Student: The site features an exposed phenylalanine on a helix of the target, an XRE family transcriptional regulator from Conexibacter. The target sequence is MPDATPFLRALGRALRERREELGLTQEAVSLRTGVPQRRIWELEAGIGNPTARTLLRLVSGLDMPCSELFTRAERIAALPGAATADGD

The starting minibinder is SEDEFLSALAANPRHVNLFAASIIRHAREAMESGKGGKISKKAYKRIVRMARKAQKNADDPEKAKKDLKELFKFLDEQ

This is the structural model for those sequences.
């Protein structure tokens, strides 16, 4: 049975998309935002539940309004075939 | 600010529903396998209750925002 990508995983992919659009490494984002690089890696991989504070720091450092993060995540979560649990 | 983040999430009922469902899934995985941090069965049940309350109120942005704020506060404590 196909499922939408879990929304938290989609949020992580949305963060990765924006980071890559800006040409930034996870380390560069870490330096800009104060978010530890390991935490950025975890969120982009959809591991663990985020805090609001961490998400806010990341969207600010990625020059992206919160509404755009959620819009990107909704698009990604709606993709068919993302129902596999790989990496979850 | 946290208030702006919560307001943006709460503004769209579809986003509230999807976010809450994903929190429940991740909490279940944490309870069952320890992936993403171990949580107790009691904490899991409370997370489910709080997330479902937000879903029930998804069409009322002010209520959903309050519910999401409480959910995030609890998640931070785990």
């Amino acid at each position: 049975m196909p499922d939408a990508t879990p929304f938290l995983r989609a949020l992580g992919r949305a963060l990765r998309e924006r980071r890559e659009e800006l040409g930034l490494t996870q380390e560069a984002v870490s330096l800009r935002t104060g978010v530890p690089q390991r935490r950025i890696w975890e969120l982009e991989a959809g591991i663990g539940n985020p805090t609001a504070r961490t998400l806010l720091r990341l969207v600010s450092g990625l020059d992206m309004p919160c509404s755009e993060l959620f819009t990107r995540a909704e698009r990604i979560a709606a993709l068919p075939g993302a129902a596999t649990a790989d990496g979850d | 600010s946290e208030d702006e983040f919560l307001s943006a999430l709460a503004a769209n009922p579809r986003h509230v529903n999807l976010f809450a469902a994903s929190i429940i899934r991740h909490a279940r995985e944490a309870m069952e396998s320890g992936k993403g941090g171990k949580i107790s069965k009691k904490a899991y049940k409370r997370i489910v209750r709080m997330a479902r309350k937000a879903q029930k109120n998804a069409d009322d942005p002010e209520k959903a925002k309050k519910d999401l704020k409480e959910l995030f506060k609890f998640l931070d404590e785990q």

How do the two meet?

Tutor: That ring, target F70, lies against the binder's first and second helices. The second also runs past target F7 and L8 to the G46–N49 loop, and the fourth meets N49, T51 and A52. Every structure and binding effect here is computed, not measured.

Student: Binder H15 touches target F7 and F70 and hydrogen-bonds to E74. With H15→Y, does the binder hold on any differently?

Tutor: Yes, it is predicted to lose hold. No reliable pose emerges, so I can only infer that the longer ring fits poorly between those phenylalanines and the glutamate.

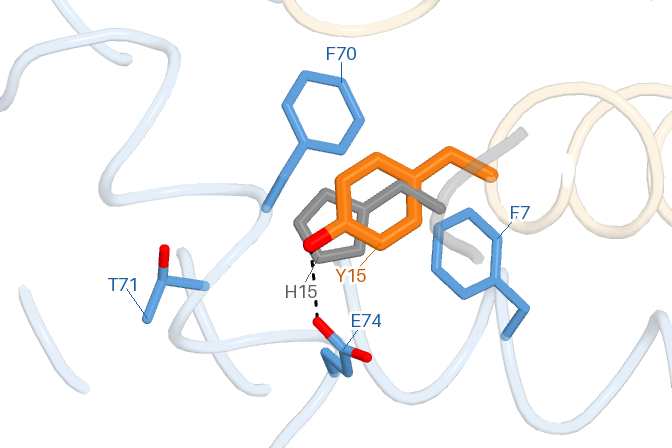
H15→Y near target F7, F70 and E74, with the old side chain gray, the new one orange and target residues blue. Here and below, any dashes link polar atoms that lie close in one sampled model; only those that persist from model to model count as bonds in the text.

Student: Binder F5 sits in the first helix against target A52, L55, L56, C66 and F70. How would affinity compare with F5→Y?

Tutor: Predicted affinity is lower, and the pose is uncertain. This patch is nonpolar, so burying a hydroxyl there is probably costly.

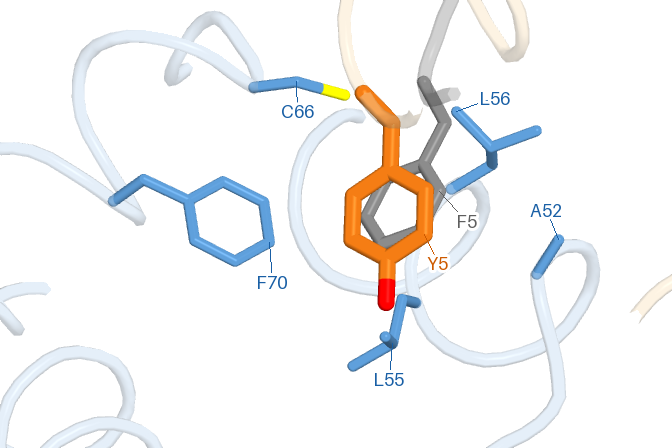
F5→Y among target A52, L55, L56, C66 and F70.

Student: Binder S22 nestles against target F7 and L8, hydrogen-bonding to their backbone. Does S22→Y gain or lose affinity?

Tutor: It loses predicted affinity, with no dependable pose. Serine's short hydroxyl suits a close approach to backbone, where tyrosine likely has no room.

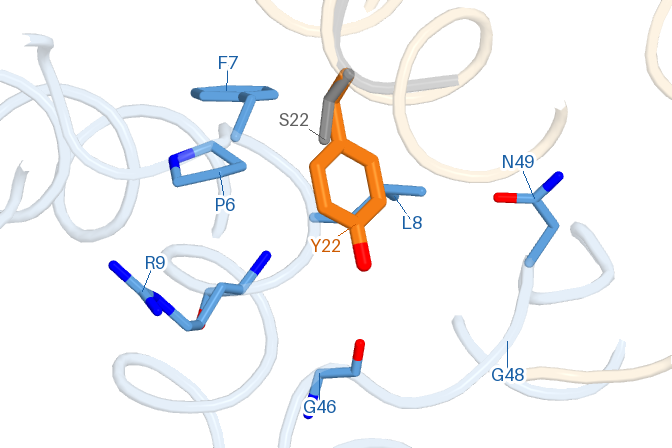
S22→Y laid onto the earlier design's pose, near target F7, L8 and N49.

Student: Back to binder H15, beside target F7, F70 and E74. Would H15→R be an upgrade?

Tutor: Yes, a predicted upgrade, and it becomes the incumbent, the best design so far. R15 keeps both phenylalanines and forms a salt bridge with E74, while binder R14 loses its own. Binder H26 also gains contact with target G48. A flexible, positive side chain plausibly suits this mix of rings and acid.

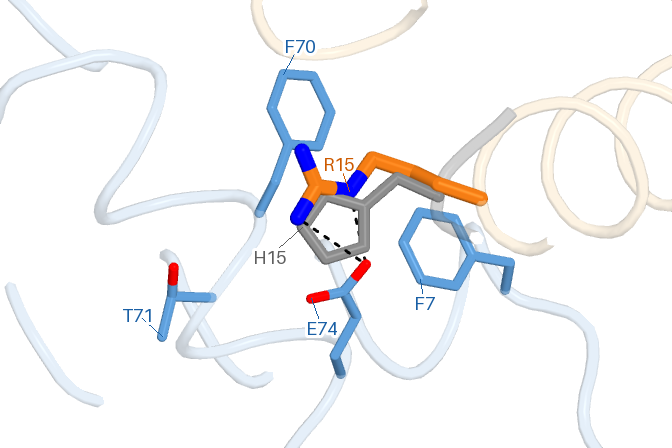
H15→R near target F7, F70 and E74.

Student: Binder L9 rests on target F70. Does L9→W make it bind better?

Tutor: No, modelled binding is far worse, and the binder cannot be placed with confidence. The bulky indole may crowd the spot where its first helix meets F70.

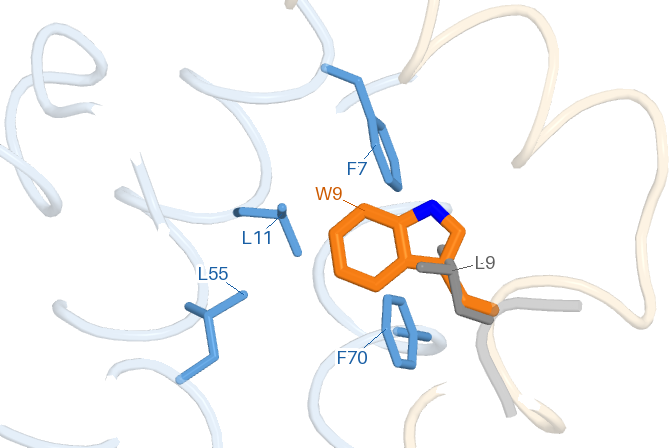
L9→W near target F7, L11, L55 and F70.

Student: Binder R25 only grazes target D3 and P6. What happens to binding with R25→V?

Tutor: Predicted binding stays about level. Valine makes no lasting target contact, while binder H26 picks up G46. The arginine apparently contributes little, and the incumbent stays.

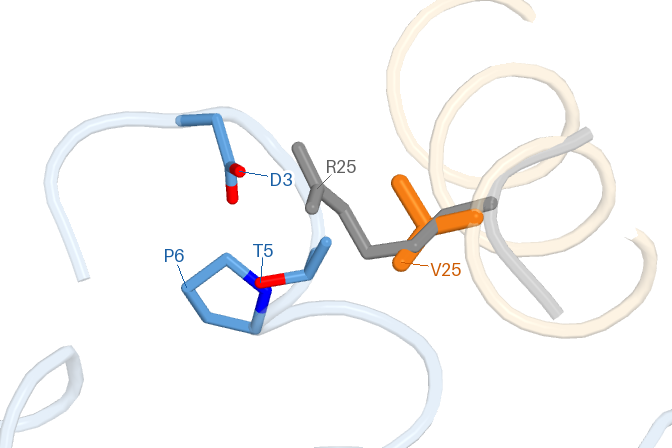
R25→V near target D3, T5 and P6.

Student: Binder R15 meets target F7, F70 and E74, and binder D76 brushes T51. Do R15→Y and D76→E together alter the hold?

Tutor: Yes, the predicted hold is far weaker, with no trustworthy pose. Tyrosine would remove the salt bridge and has already fared poorly here, making it the suspect, but this design cannot separate the changes.

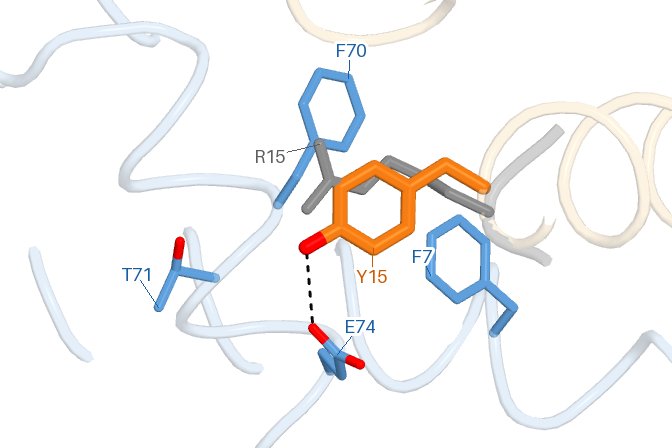
R15→Y near target F7, F70 and E74.

Student: Binder H26 touches target L8, G48 and N49 and hydrogen-bonds to the backbone of G46 and G48. How would affinity compare with H26→N?

Tutor: Predicted affinity is much higher, giving a new incumbent. N26 keeps those backbone bonds and the G48 contact, though it leaves L8 and N49. Binder S22, R25 and L75 settle against target F7, P6 and N49 respectively. Glycines leave backbone accessible, and the compact amide may bond to it while letting the neighbors sit closer.

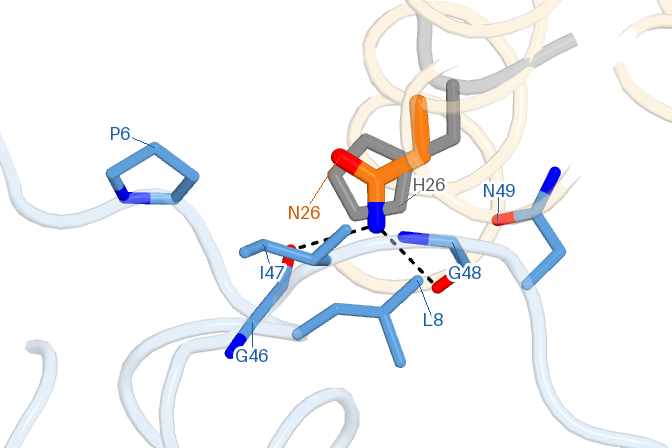
H26→N near target L8, G46, G48 and N49.

Student: Binder L9 still leans on target F70. Does L9→M gain or lose affinity?

Tutor: It loses predicted affinity. Methionine also touches F70, so the contacts don't explain the drop. Perhaps leucine's compact, branched shape fits better than either a flexible chain or a large ring.

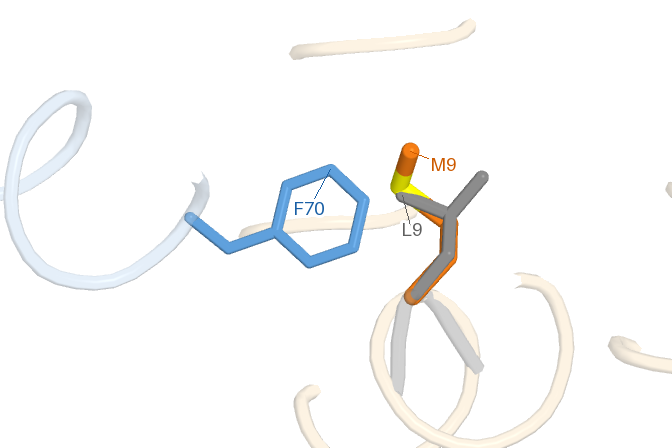
L9→M beside target F70.

Student: Binder V48, in the third helix, has no sustained contact with the target. Would V48→S be an upgrade?

Tutor: No, the prediction is more of a wash. Serine is also away from the interface, which probably explains it. Binder L75 loses target N49 without evident cost, and we keep valine.

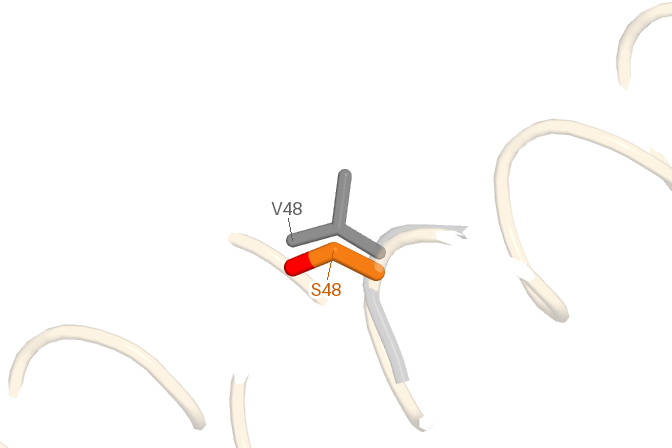
V48→S, with no target residue close enough to be drawn.

Student: Binder K35, in a loop, skims target I47 and G48, while binder L75 rests on N49. Do K35→R and L75→I together improve binding?

Tutor: No, predicted binding is far worse. R35 has no stable target contact, and I75 touches T51 instead of N49. Isoleucine branches nearer the backbone and might disturb the fourth helix, but neither change can be blamed alone.

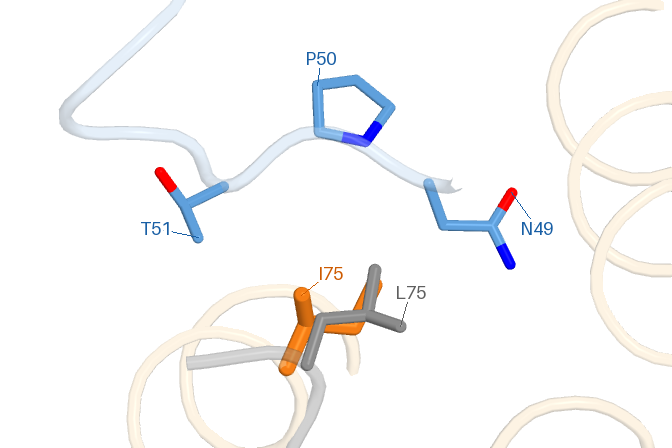
L75→I near target N49, P50 and T51.

Student: Binder F5 covers target A52, L55, L56, C66 and F70, and binder D76 touches T51. What happens with F5→L plus D76→E?

Tutor: Predicted binding increases, and both enter the incumbent. L5 covers the same patch, and the longer E76 keeps T51 while reaching a salt bridge with target R53. Binder E4 and A8 gain contact with C66, and A8 with S67. Leucine may let the first helix sit closer, though either change could be responsible.

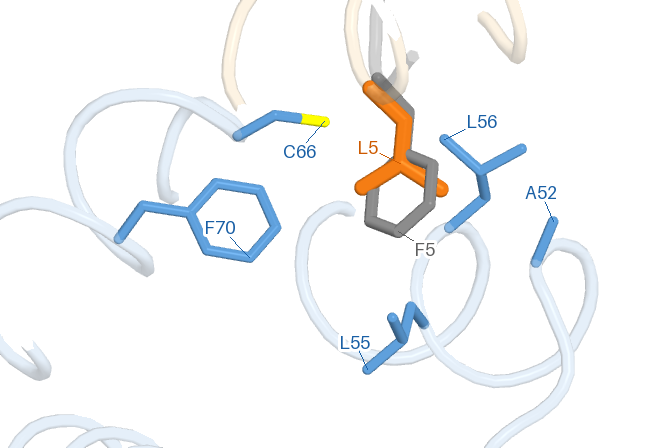
F5→L among target A52, L55, L56, C66 and F70.

Student: Binder E4 lies against target C66 and hydrogen-bonds to its backbone. With E4→S, is the hold any different?

Tutor: Not really, it is predicted to be much as before. Serine loses the bond and only brushes C66, suggesting this contact is dispensable. E4 stays.

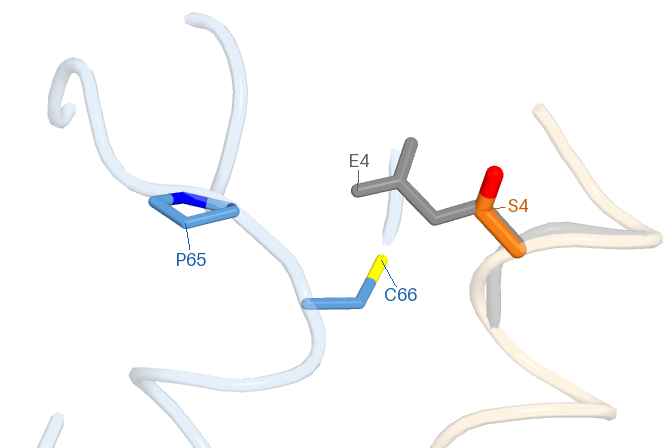
E4→S near target P65 and C66.

Student: Binder I23 touches target L8 and N49, and its backbone hydrogen-bonds to N49. How would affinity compare with I23→L?

Tutor: Predicted affinity is comparable, so I23 stays. Leucine keeps those contacts, as suits a similar nonpolar side chain. The bridge from binder E76 to target R53 disappears, hinting that it isn't essential.

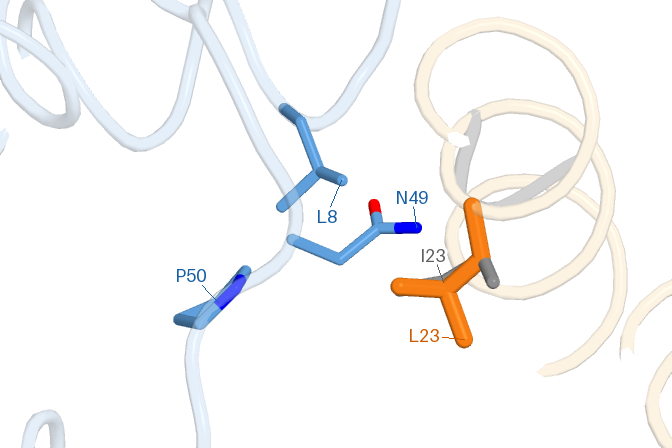
I23→L near target L8, N49 and P50.

Student: Binder R25 now rests on target P6. Does R25→H gain or lose affinity?

Tutor: Neither, predicted affinity is roughly unchanged and R25 stays. Histidine, like valine, makes no persistent contact, so the P6 interaction seems optional.

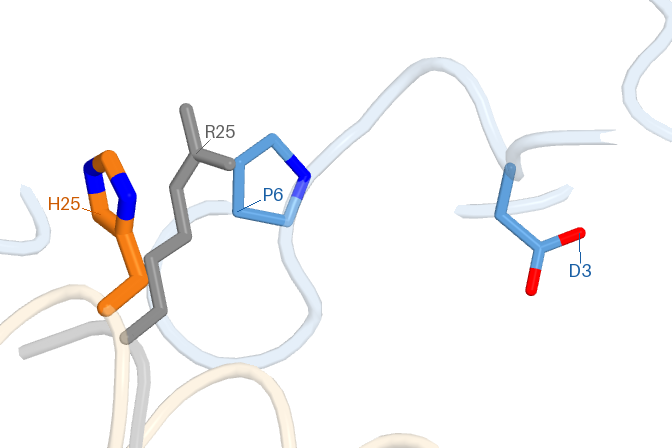
R25→H near target D3 and P6.

Student: Binder R15 touches target F70 and pairs with E74. Would R15→H be an upgrade?

Tutor: No, it is a predicted wash, and the incumbent stands. Histidine touches F7, F70 and E74 and hydrogen-bonds to the glutamate, while binder S22 loses its bond to F7's backbone. Arginine's earlier advantage seems to depend on the surrounding design, so a full salt bridge may be unnecessary.

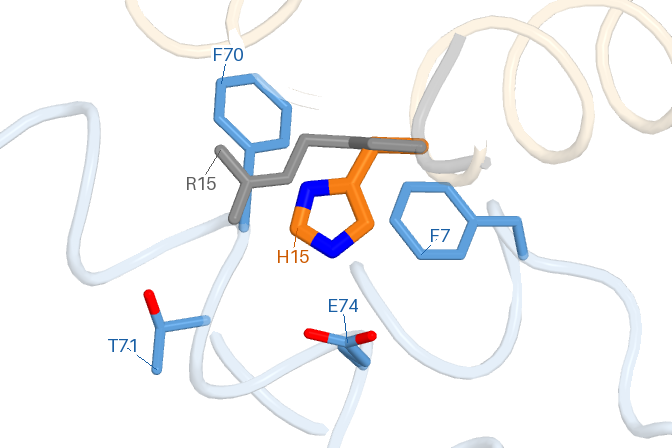
R15→H near target F7, F70 and E74.

Student: Which design is best overall?

Tutor: The one carrying F5→L, H15→R, H26→N and D76→E. Its predicted binding is far better than the start's, and its interface is confidently modelled. Its sequence is SEDELLSALAANPRRVNLFAASIIRNAREAMESGKGGKISKKAYKRIVRMARKAQKNADDPEKAKKDLKELFKFLEEQ

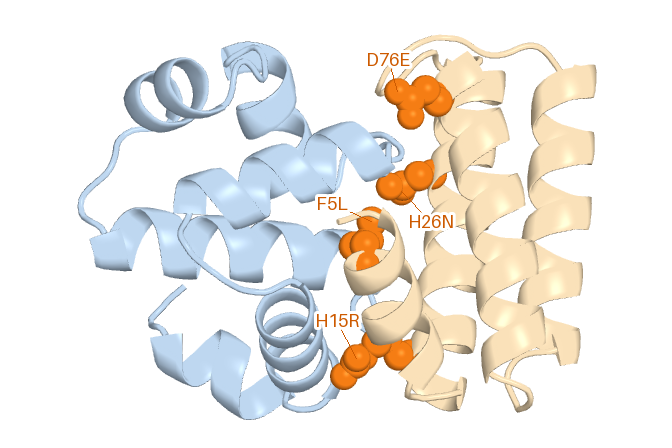
The final complex, with the target pale blue, the binder pale orange and side chains that differ from the start as orange spheres.

Student: So what does this target want from a binder?

Tutor: The predictions favor nonpolar side chains on the patch around target F70: leucine at binder position 9, and leucine or phenylalanine at 5. Position 15 wants arginine or histidine, which can lie against F70 and bond to E74. Exposed target backbone favors small polar residues, with binder S22 at F7 and L8, and binder N26, the clearest single gain, at G46 and G48.

Position 23 accepts isoleucine or leucine. Binder A8, L18, F19 and F72 add nonpolar contact, though their importance is untested, and E76 helps only as part of a pair, as far as these designs show. Positions 4, 25 and 48 tolerate the changes tried. The predictions argue against tyrosine at 5, 15 or 22, tryptophan or methionine at 9, and combining K35→R with L75→I.